Student: The target is ferredoxin, with this sequence: MEQNFNVTIRLNGKTQTFSCSSDQTIISGAESAGIELPSSCCAGLCTTCAARLSEGKIDQPDAMGIKPELQDEGYVLLCVAYPRSDLSIEAGQEDALYEAQFGQYQK

The starting design is this 94-residue minibinder: GSLREEFRELFEKIRKVGRGREEEVVEILREDMPELAEFLEKNPKYRPAVVNQLNLVAYYDLDVDEFAEKILELMKREGMERLAEAFRKRVFGQ

Structure prediction before any mutation:
């Protein structure tokens, strides 16, 4: 059964809330609400849409751009993530994710 | 799966390339995965995504086969079927 969840997104010091269906990605829900978020067209391989989940649950089986341990720490790719509850999300986390994944190897 | 031995030297070279140097990764690929190099030369918008995934394979020994399947999907999306067939043969063999 399709459900709608409230998604609260913080980006660049601004907070916005929109409704997102459990059957659509968070990026698609934001787009339908006229909210501009960092995104790409790479089917979960890149990290342009990287975010950090602070509350709620998501499902992102195609999030190949984030290693599993960091997914467990709340890193999300909004372009392939589906809401499974009301969410609180910090968008614009591409640099933080890159540092978490590769910083220890490339400094 | 784990990193296959036939690609070990490729990924060792990729590990030496830092952030924002996607052109160097494309040059490395010309020797070992020329079909992927051609794809990225013709579709530069995919360079950051593909380089991110190559780094995950190189540093965390993630699945080369799953990576390759996603690349094939992108090649087909861009209408590059001949290149996709050649890439499939290179990674999955005969």
């Amino acid at each position: 059964m399709e459900q709608n969840f409230n998604v609260t997104i913080r980006l660049n010091g601004k907070t916005q809330t929109f409704s997102c269906s459990s059957d659509q990605t968070i990026i698609s829900g934001a787009e339908s609400a006229g909210i501009e978020l960092p995104s790409s067209c790479c089917a979960g391989l890149c990290t342009t849409c990287a975010a950090r989940l602070s509350e709620g649950k998501i499902d992102q089986p195609d999030a190949m751009g984030i290693k599993p341990e960091l997914q467990d720490e709340g890193y999300v790719l909004l372009c392939v993530a589906y809401p499974r509850s009301d969410l609180s999300i910090e968008a614009g986390q591409e640099d933080a994710l890159y540092e978490a994944q590769f910083g220890q190897y490339q400094k | 799966g784990s990193l296959r031995e036939e690609f070990r030297e490729l990924f060792e070279k990729i590990r030496k390339v830092g952030r924002g140097r996607e052109e160097e990764v494309v040059e490395i690929l010309r020797e070992d995965m020329p079909e992927l190099a051609e794809f990225l030369e013709k579709n530069p918008k995919y360079r950051p995504a593909v380089v991110n995934q190559l780094n995950l394979v190189a540093y965390y020994d993630l699945d080369v086969d799953e990576f390759a399947e996603k690349i094939l999907e992108l090649m087909k999306r861009e209408g590059m079927e001949r290149l996709a067939e050649a890439f499939r043969k290179r990674v999955f063999g005969q």

How do they fit together?

Tutor: All structures and binding effects here are inferred by computation, not observed. The binder's helix 4 makes most of the contacts. Its Ala49, Asn52 and Gln53 meet the target loop around Leu45, while its Asn55, Leu56, Tyr59 and Tyr60 meet the target's helical Phe102. From helix 5, Lys70 and Leu74 also reach target Leu45. In a binder loop, Val17 hydrogen-bonds through its backbone to target Gln106, and Arg19 forms a salt bridge with target Asp95.

Student: What does Q53I, in helix 4, do in the first round?

Tutor: Predicted binding is essentially unchanged. The binder's glutamine rests against target Leu45, and isoleucine keeps that contact while adding Met64. A hydrophobic side chain suits those neighbors but brings no evident gain, so the start remains the running best.

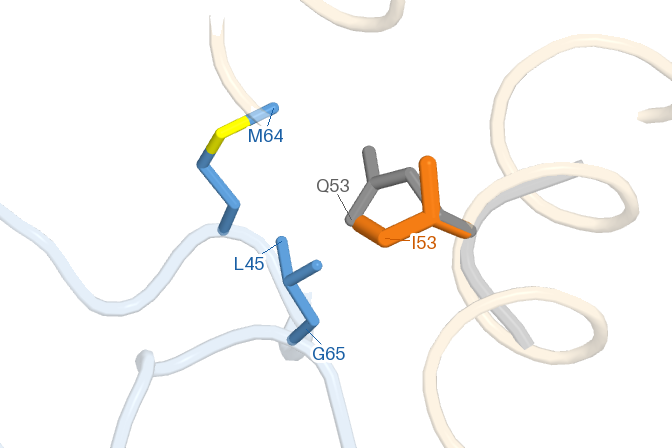
The Q53I site beside target Leu45, Met64 and Gly65, with the old side chain gray, the new one orange and target residues blue. Only one of the repeated predictions is pictured each time, with dashes for its possible hydrogen bonds; the text follows the consensus of the predictions, so the two can differ.

Student: What about N52F in helix 4 with F67Y in helix 5?

Tutor: The pair ranks far worse and is dropped. Binder Asn52 hydrogen-bonds to the target backbone at Leu45 and Gly65, whereas binder Phe67 has no regular contact with the target. The variant has no reliable predicted placement. Losing those bonds is a plausible cause, but this round cannot separate the two substitutions.

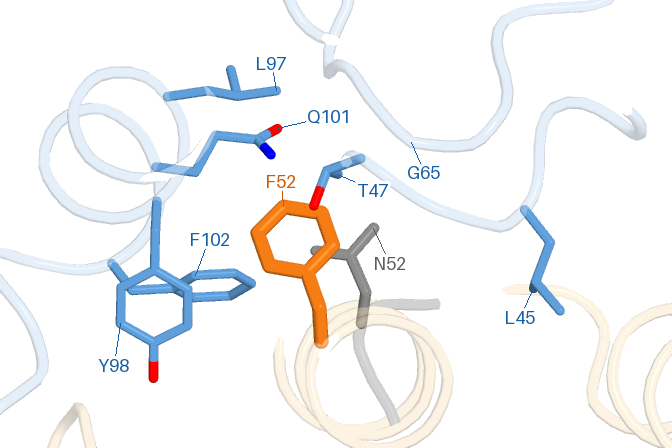
N52F with nearby target residues, including Leu45, Thr47, Gly65 and Phe102.

Student: And L56S, further along helix 4?

Tutor: Predicted binding is greatly reduced, so leucine stays. Binder Leu56 lies against target Gly65 and Phe102, and with serine the model cannot settle on a binding position. A small polar side chain probably leaves that space unfilled and the aromatic ring poorly covered.

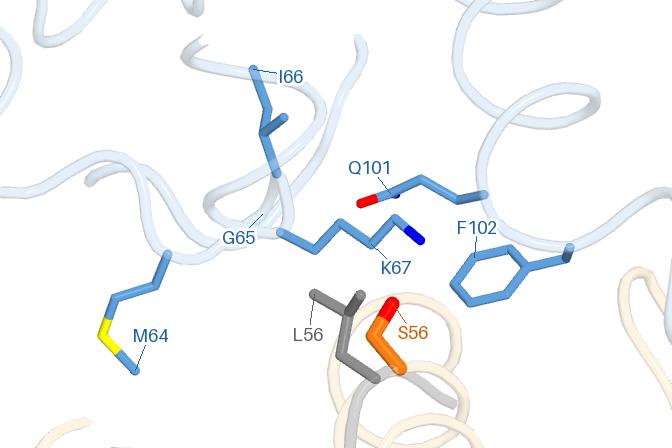
L56S, overlaid on the earlier design's pose, near target Gly65, Lys67 and Phe102.

Student: How does Y60E, in the same helix, fare?

Tutor: It ranks about the same and is not kept. Binder Tyr60 touches target Lys67, Phe102 and Tyr105, and hydrogen-bonds to Lys67 and the Gln101 backbone. Glutamate makes no lasting contact, even with the oppositely charged lysine, and binder Tyr59 stops nestling against target Gln106. Tyr60's contacts therefore seem dispensable here.

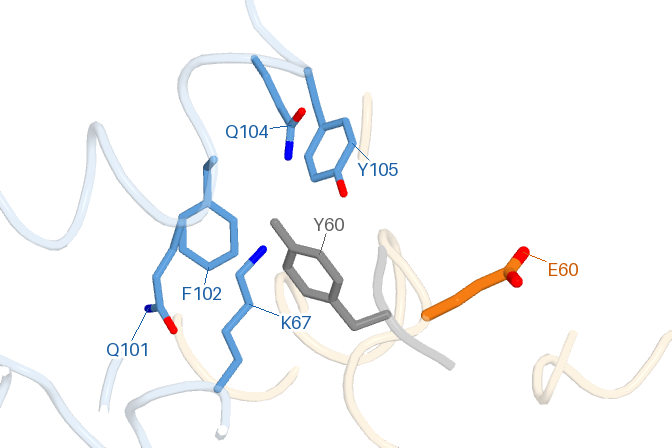
Y60E beside target Lys67, Gln101, Phe102 and Tyr105.

Student: What happens with N52F alone?

Tutor: It ranks far worse, again without a dependable pose, and is discarded. This substitution is thus enough to do the damage without F67Y. Phenylalanine cannot replace the asparagine's hydrogen bonds to the target's Leu45 and Gly65 backbone, and its ring may also be too bulky for the site.

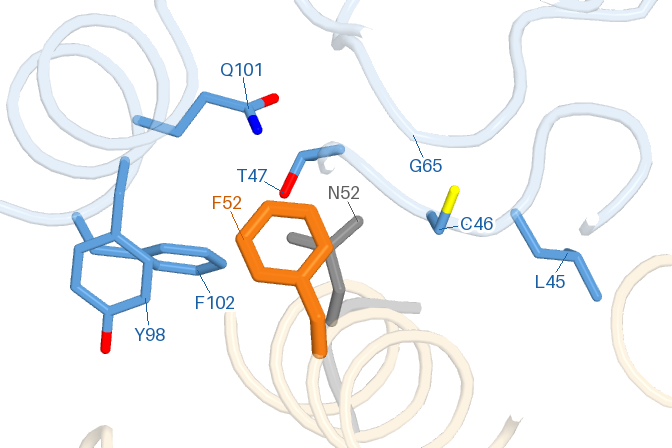
N52F among target residues including Leu45, Cys46, Gly65 and Phe102.

Student: Suppose helix 4 takes both A49K and Y60F?

Tutor: Predicted binding is sharply reduced, with no trustworthy placement, so neither is kept. Binder Ala49 sits against target Leu45 and Cys46, where a long, charged lysine may not fit. Phenylalanine at 60 lacks the tyrosine's hydrogen-bonding hydroxyl. Since that position tolerates glutamate, I suspect the lysine, though neither substitution is isolated.

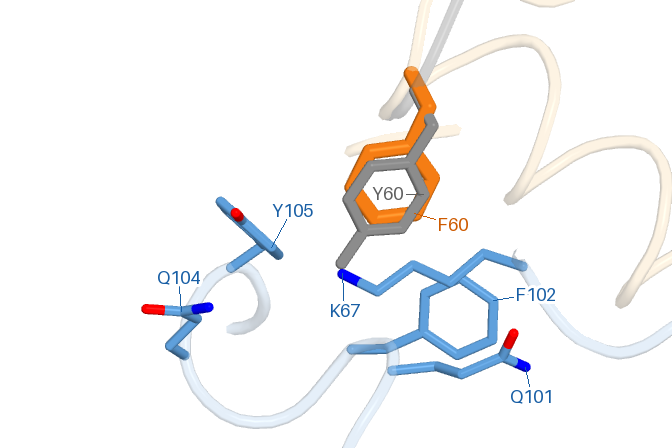
The Y60F half of the pair, near target Lys67, Gln101, Phe102 and Tyr105.

Student: What of N55Y with Y59F, also in helix 4?

Tutor: Predicted binding is about unchanged, and the start is still the running best. Binder Asn55 touches only target Phe102, while tyrosine there also reaches Tyr98 and hydrogen-bonds to Gln106. At binder position 59, phenylalanine stays against target Phe102, Tyr105 and Gln106 but loses the hydrogen bond to Gln106. A gain and a loss may be cancelling.

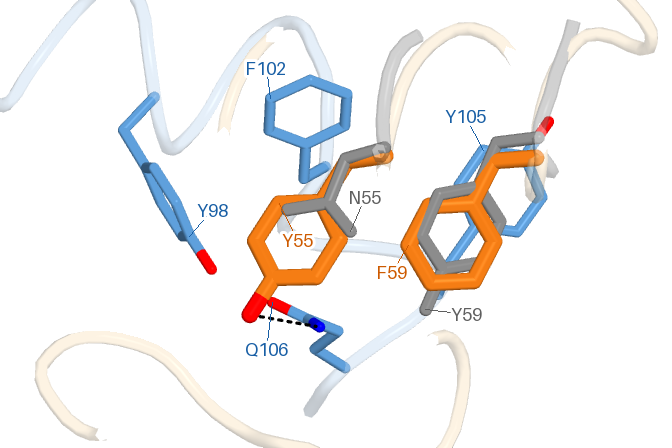
N55Y and Y59F with target Tyr98, Phe102, Tyr105 and Gln106.

Student: How about V17N, in a binder loop?

Tutor: That ranks worse, so valine stays. The backbone hydrogen bond from position 17 to target Gln106 disappears, and asparagine makes no consistent contact. Binder Arg19 also loses its salt bridge to target Asp95 and its contact with Tyr98, and binder Tyr59 loses its bond to Gln106. Valine may help hold the loop in a shape that supports these interactions.

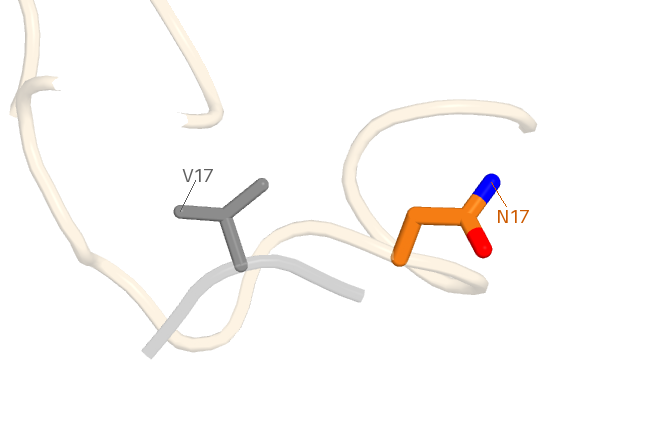
V17N, with the old binder overlaid on the new pose and no target residue close enough to draw.

Student: And E66A, in helix 5?

Tutor: It ranks about level and is left out. Glutamate and alanine alike only graze target Met64, so the charge at this binder position appears to matter little.

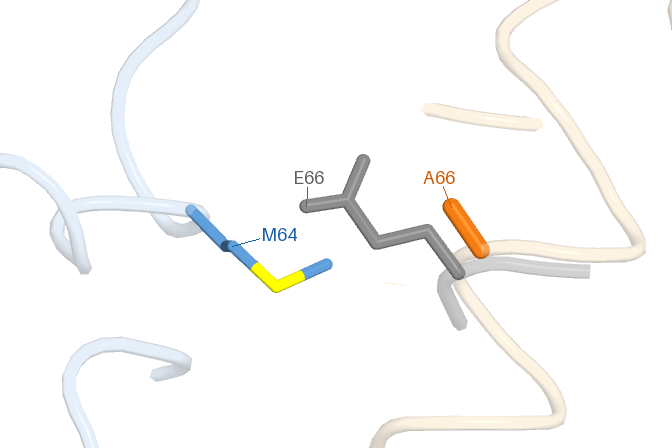
E66A next to target Met64.

Student: What does N55L do in helix 4?

Tutor: Predicted binding is improved, making this the running best. Leucine keeps the asparagine's contact with target Phe102 and adds Tyr98, while binder Tyr60 now also leans on target Gln101. A nonpolar side chain probably suits these two aromatic rings better than an amide does. Tyrosine reaches both too, but its effect is entangled with Y59F.

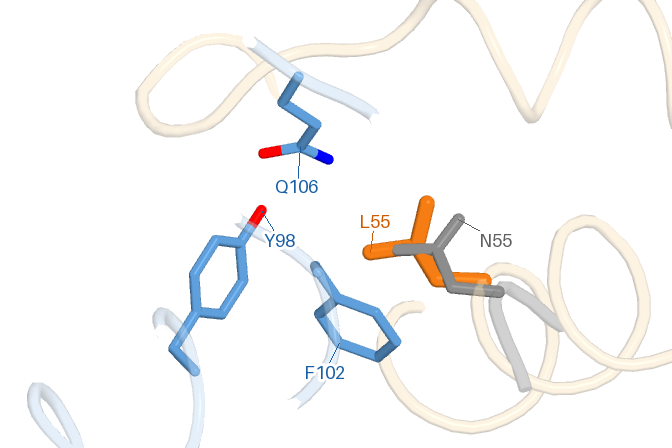
N55L beside target Tyr98, Phe102 and Gln106.

Student: What if E66D and K70R are added in helix 5?

Tutor: Predicted binding is roughly unchanged, so they are not carried forward. The shorter aspartate loses the faint contact with target Met64, and arginine lies along target Leu45 and Met64 as lysine does. Binder Lys45 gains a backbone hydrogen bond to target Ser40, and binder Arg77 meets target Ala43, without apparent net benefit.

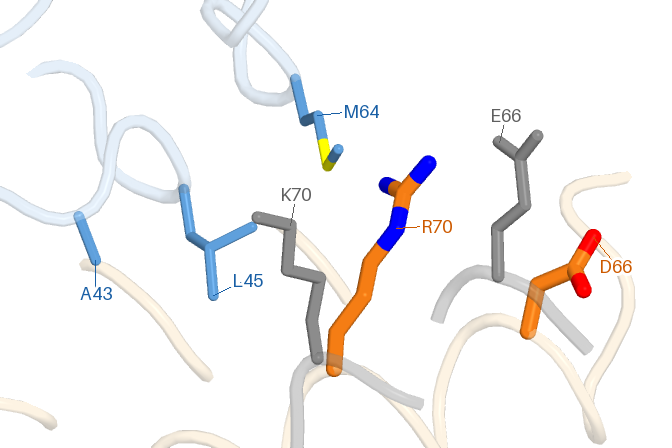
E66D and K70R with target Ala43, Leu45 and Met64.

Student: How does Y60L compare with the running best?

Tutor: It ranks about the same, and tyrosine stays. Leucine still touches target Lys67, Phe102 and Tyr105, but gives up the contact with Gln101 and the hydrogen bond to its backbone. As with glutamate, that bond appears unnecessary.

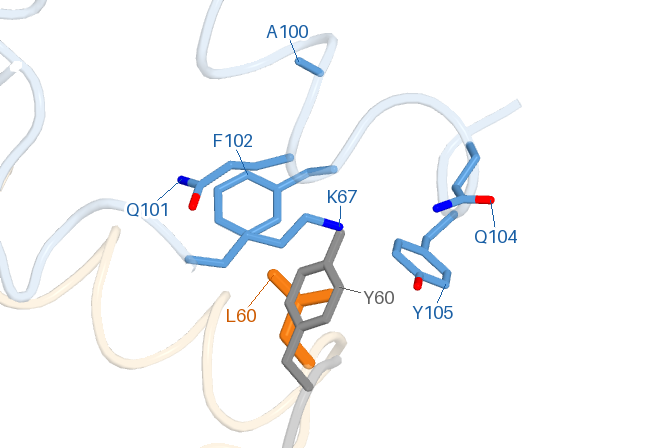
Y60L near target Lys67, Gln101, Phe102 and Tyr105.

Student: What about E24R in helix 2 with L62Y in a loop?

Tutor: The pair ranks better and joins N55L in the running best. Binder position 24 has no persistent contact as glutamate or arginine. Binder Leu62 has none either, and tyrosine there only brushes target Lys67 and Pro68. These contacts hardly explain the gain, and neither substitution can be credited alone.

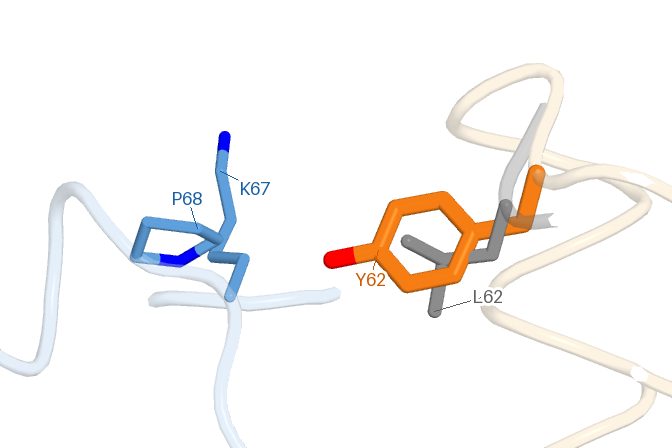
The L62Y half of the pair, beside target Lys67 and Pro68.

Student: And Y59F by itself, on that design?

Tutor: Predicted binding is reduced, so Tyr59 remains. The binder's ring still meets target Phe102 and Tyr105, but both the hydrogen bond and the close contact with Gln106 are gone. The hydroxyl therefore seems useful. In the earlier pair, Tyr55 may have compensated by bonding to Gln106 itself.

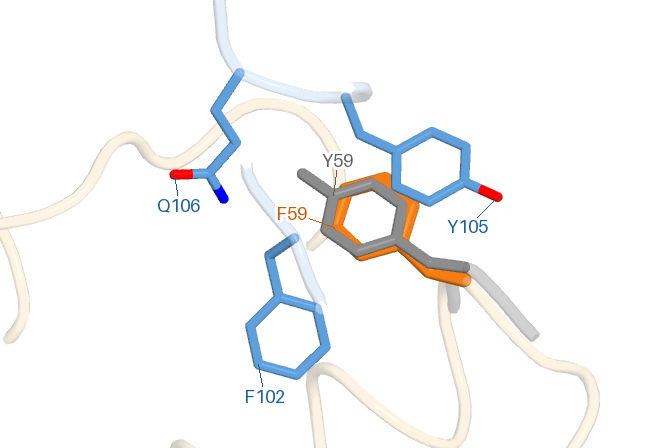
Y59F with target Phe102, Tyr105 and Gln106.

Student: What does Y60L do with Arg24 and Tyr62 now in the binder?

Tutor: Here it ranks better and enters the running best. Leucine touches target Lys67 and Tyr105, giving up the tyrosine's contacts with Gln101 and Phe102, including the hydrogen bond. Binder Val17 also loses its backbone bond to target Gln106. These losses do not account for an improvement. The same substitution is neutral in the earlier design, so its value may depend on the other changes, perhaps the nearby Tyr62.

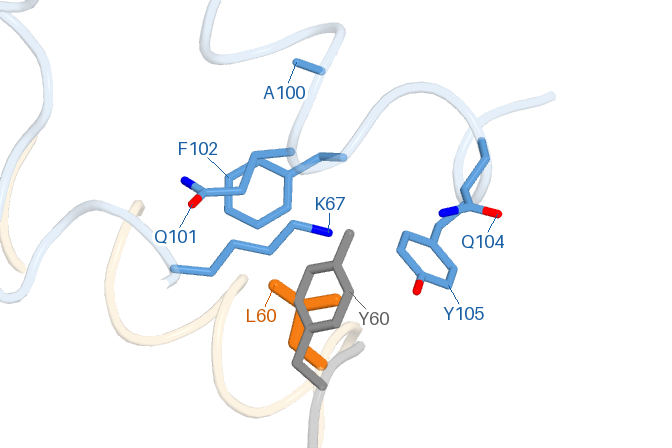
Y60L among target residues including Lys67, Gln101, Phe102 and Tyr105.

Student: And L56Q, in helix 4?

Tutor: It ranks worse, and leucine is retained. Binder Leu56 now lies against target Gly65, Gln101 and Phe102. Glutamine still touches Gly65 and Phe102, and hydrogen-bonds to Gln101 and the Met64 and Gly65 backbone, while binder Leu60 gains contact with target Gln101 and Phe102. However, binder Ala49 loses target Cys41, binder Lys70 loses target Met64, and binder Gln53 loses its bond to the Met64 backbone. The new bonds probably do not repay the cost of burying a polar group. Together with serine, this suggests a preference for hydrophobic bulk.

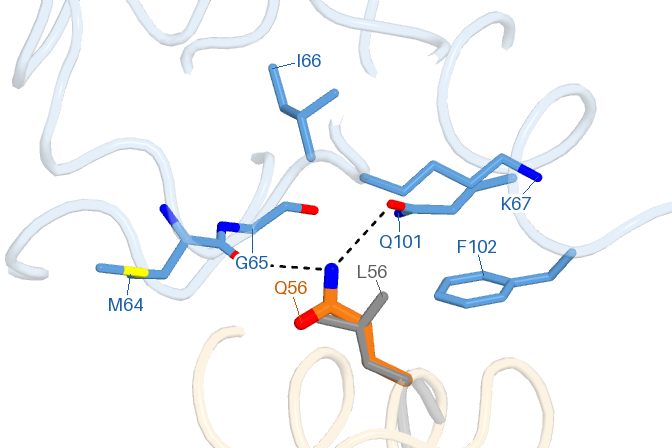
L56Q near target Met64, Gly65, Gln101 and Phe102.

Student: Which design is best overall?

Tutor: The one carrying E24R, N55L, Y60L and L62Y. It ranks far better than the start, and its interface is predicted with confidence. Its sequence is: GSLREEFRELFEKIRKVGRGREERVVEILREDMPELAEFLEKNPKYRPAVVNQLLLVAYLDYDVDEFAEKILELMKREGMERLAEAFRKRVFGQ

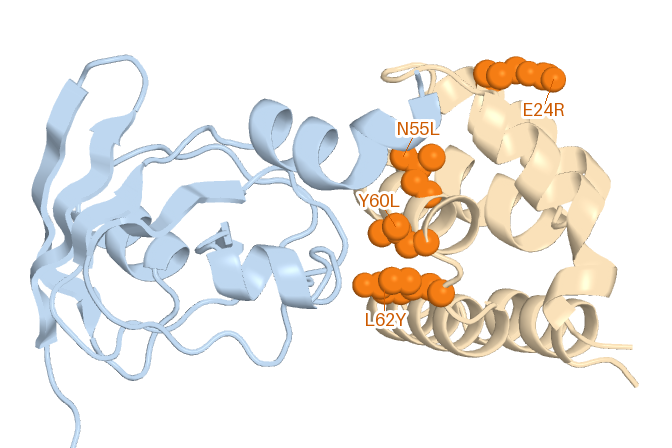
The final complex, with the target pale blue, the binder pale orange and the side chains that differ from the start as orange spheres.

Student: So what does this target want from a binder?

Tutor: The predictions favor a helix bridging the target's loops and its aromatic helical patch. They favor asparagine at binder position 52, bonding to the target's Leu45 and Gly65 backbone, and leucines at 55 and 56 covering target Tyr98 and Phe102. At 59 they favor tyrosine, with its ring against target Phe102 and Tyr105 and its hydroxyl bonded to Gln106. Valine at 17 seems to support binder Arg19's salt bridge with target Asp95, and a small residue at 49 is probably safest.

Binder positions 53, 66 and 70 tolerate the changes tried. Position 60 is also permissive, with leucine preferred once Arg24 and Tyr62 are present. The predictions argue against a bulky ring at 52, polar side chains at 56, asparagine at 17 and removing the hydroxyl at 59 without replacing its bond. Extra contacts alone do not reliably improve predicted binding.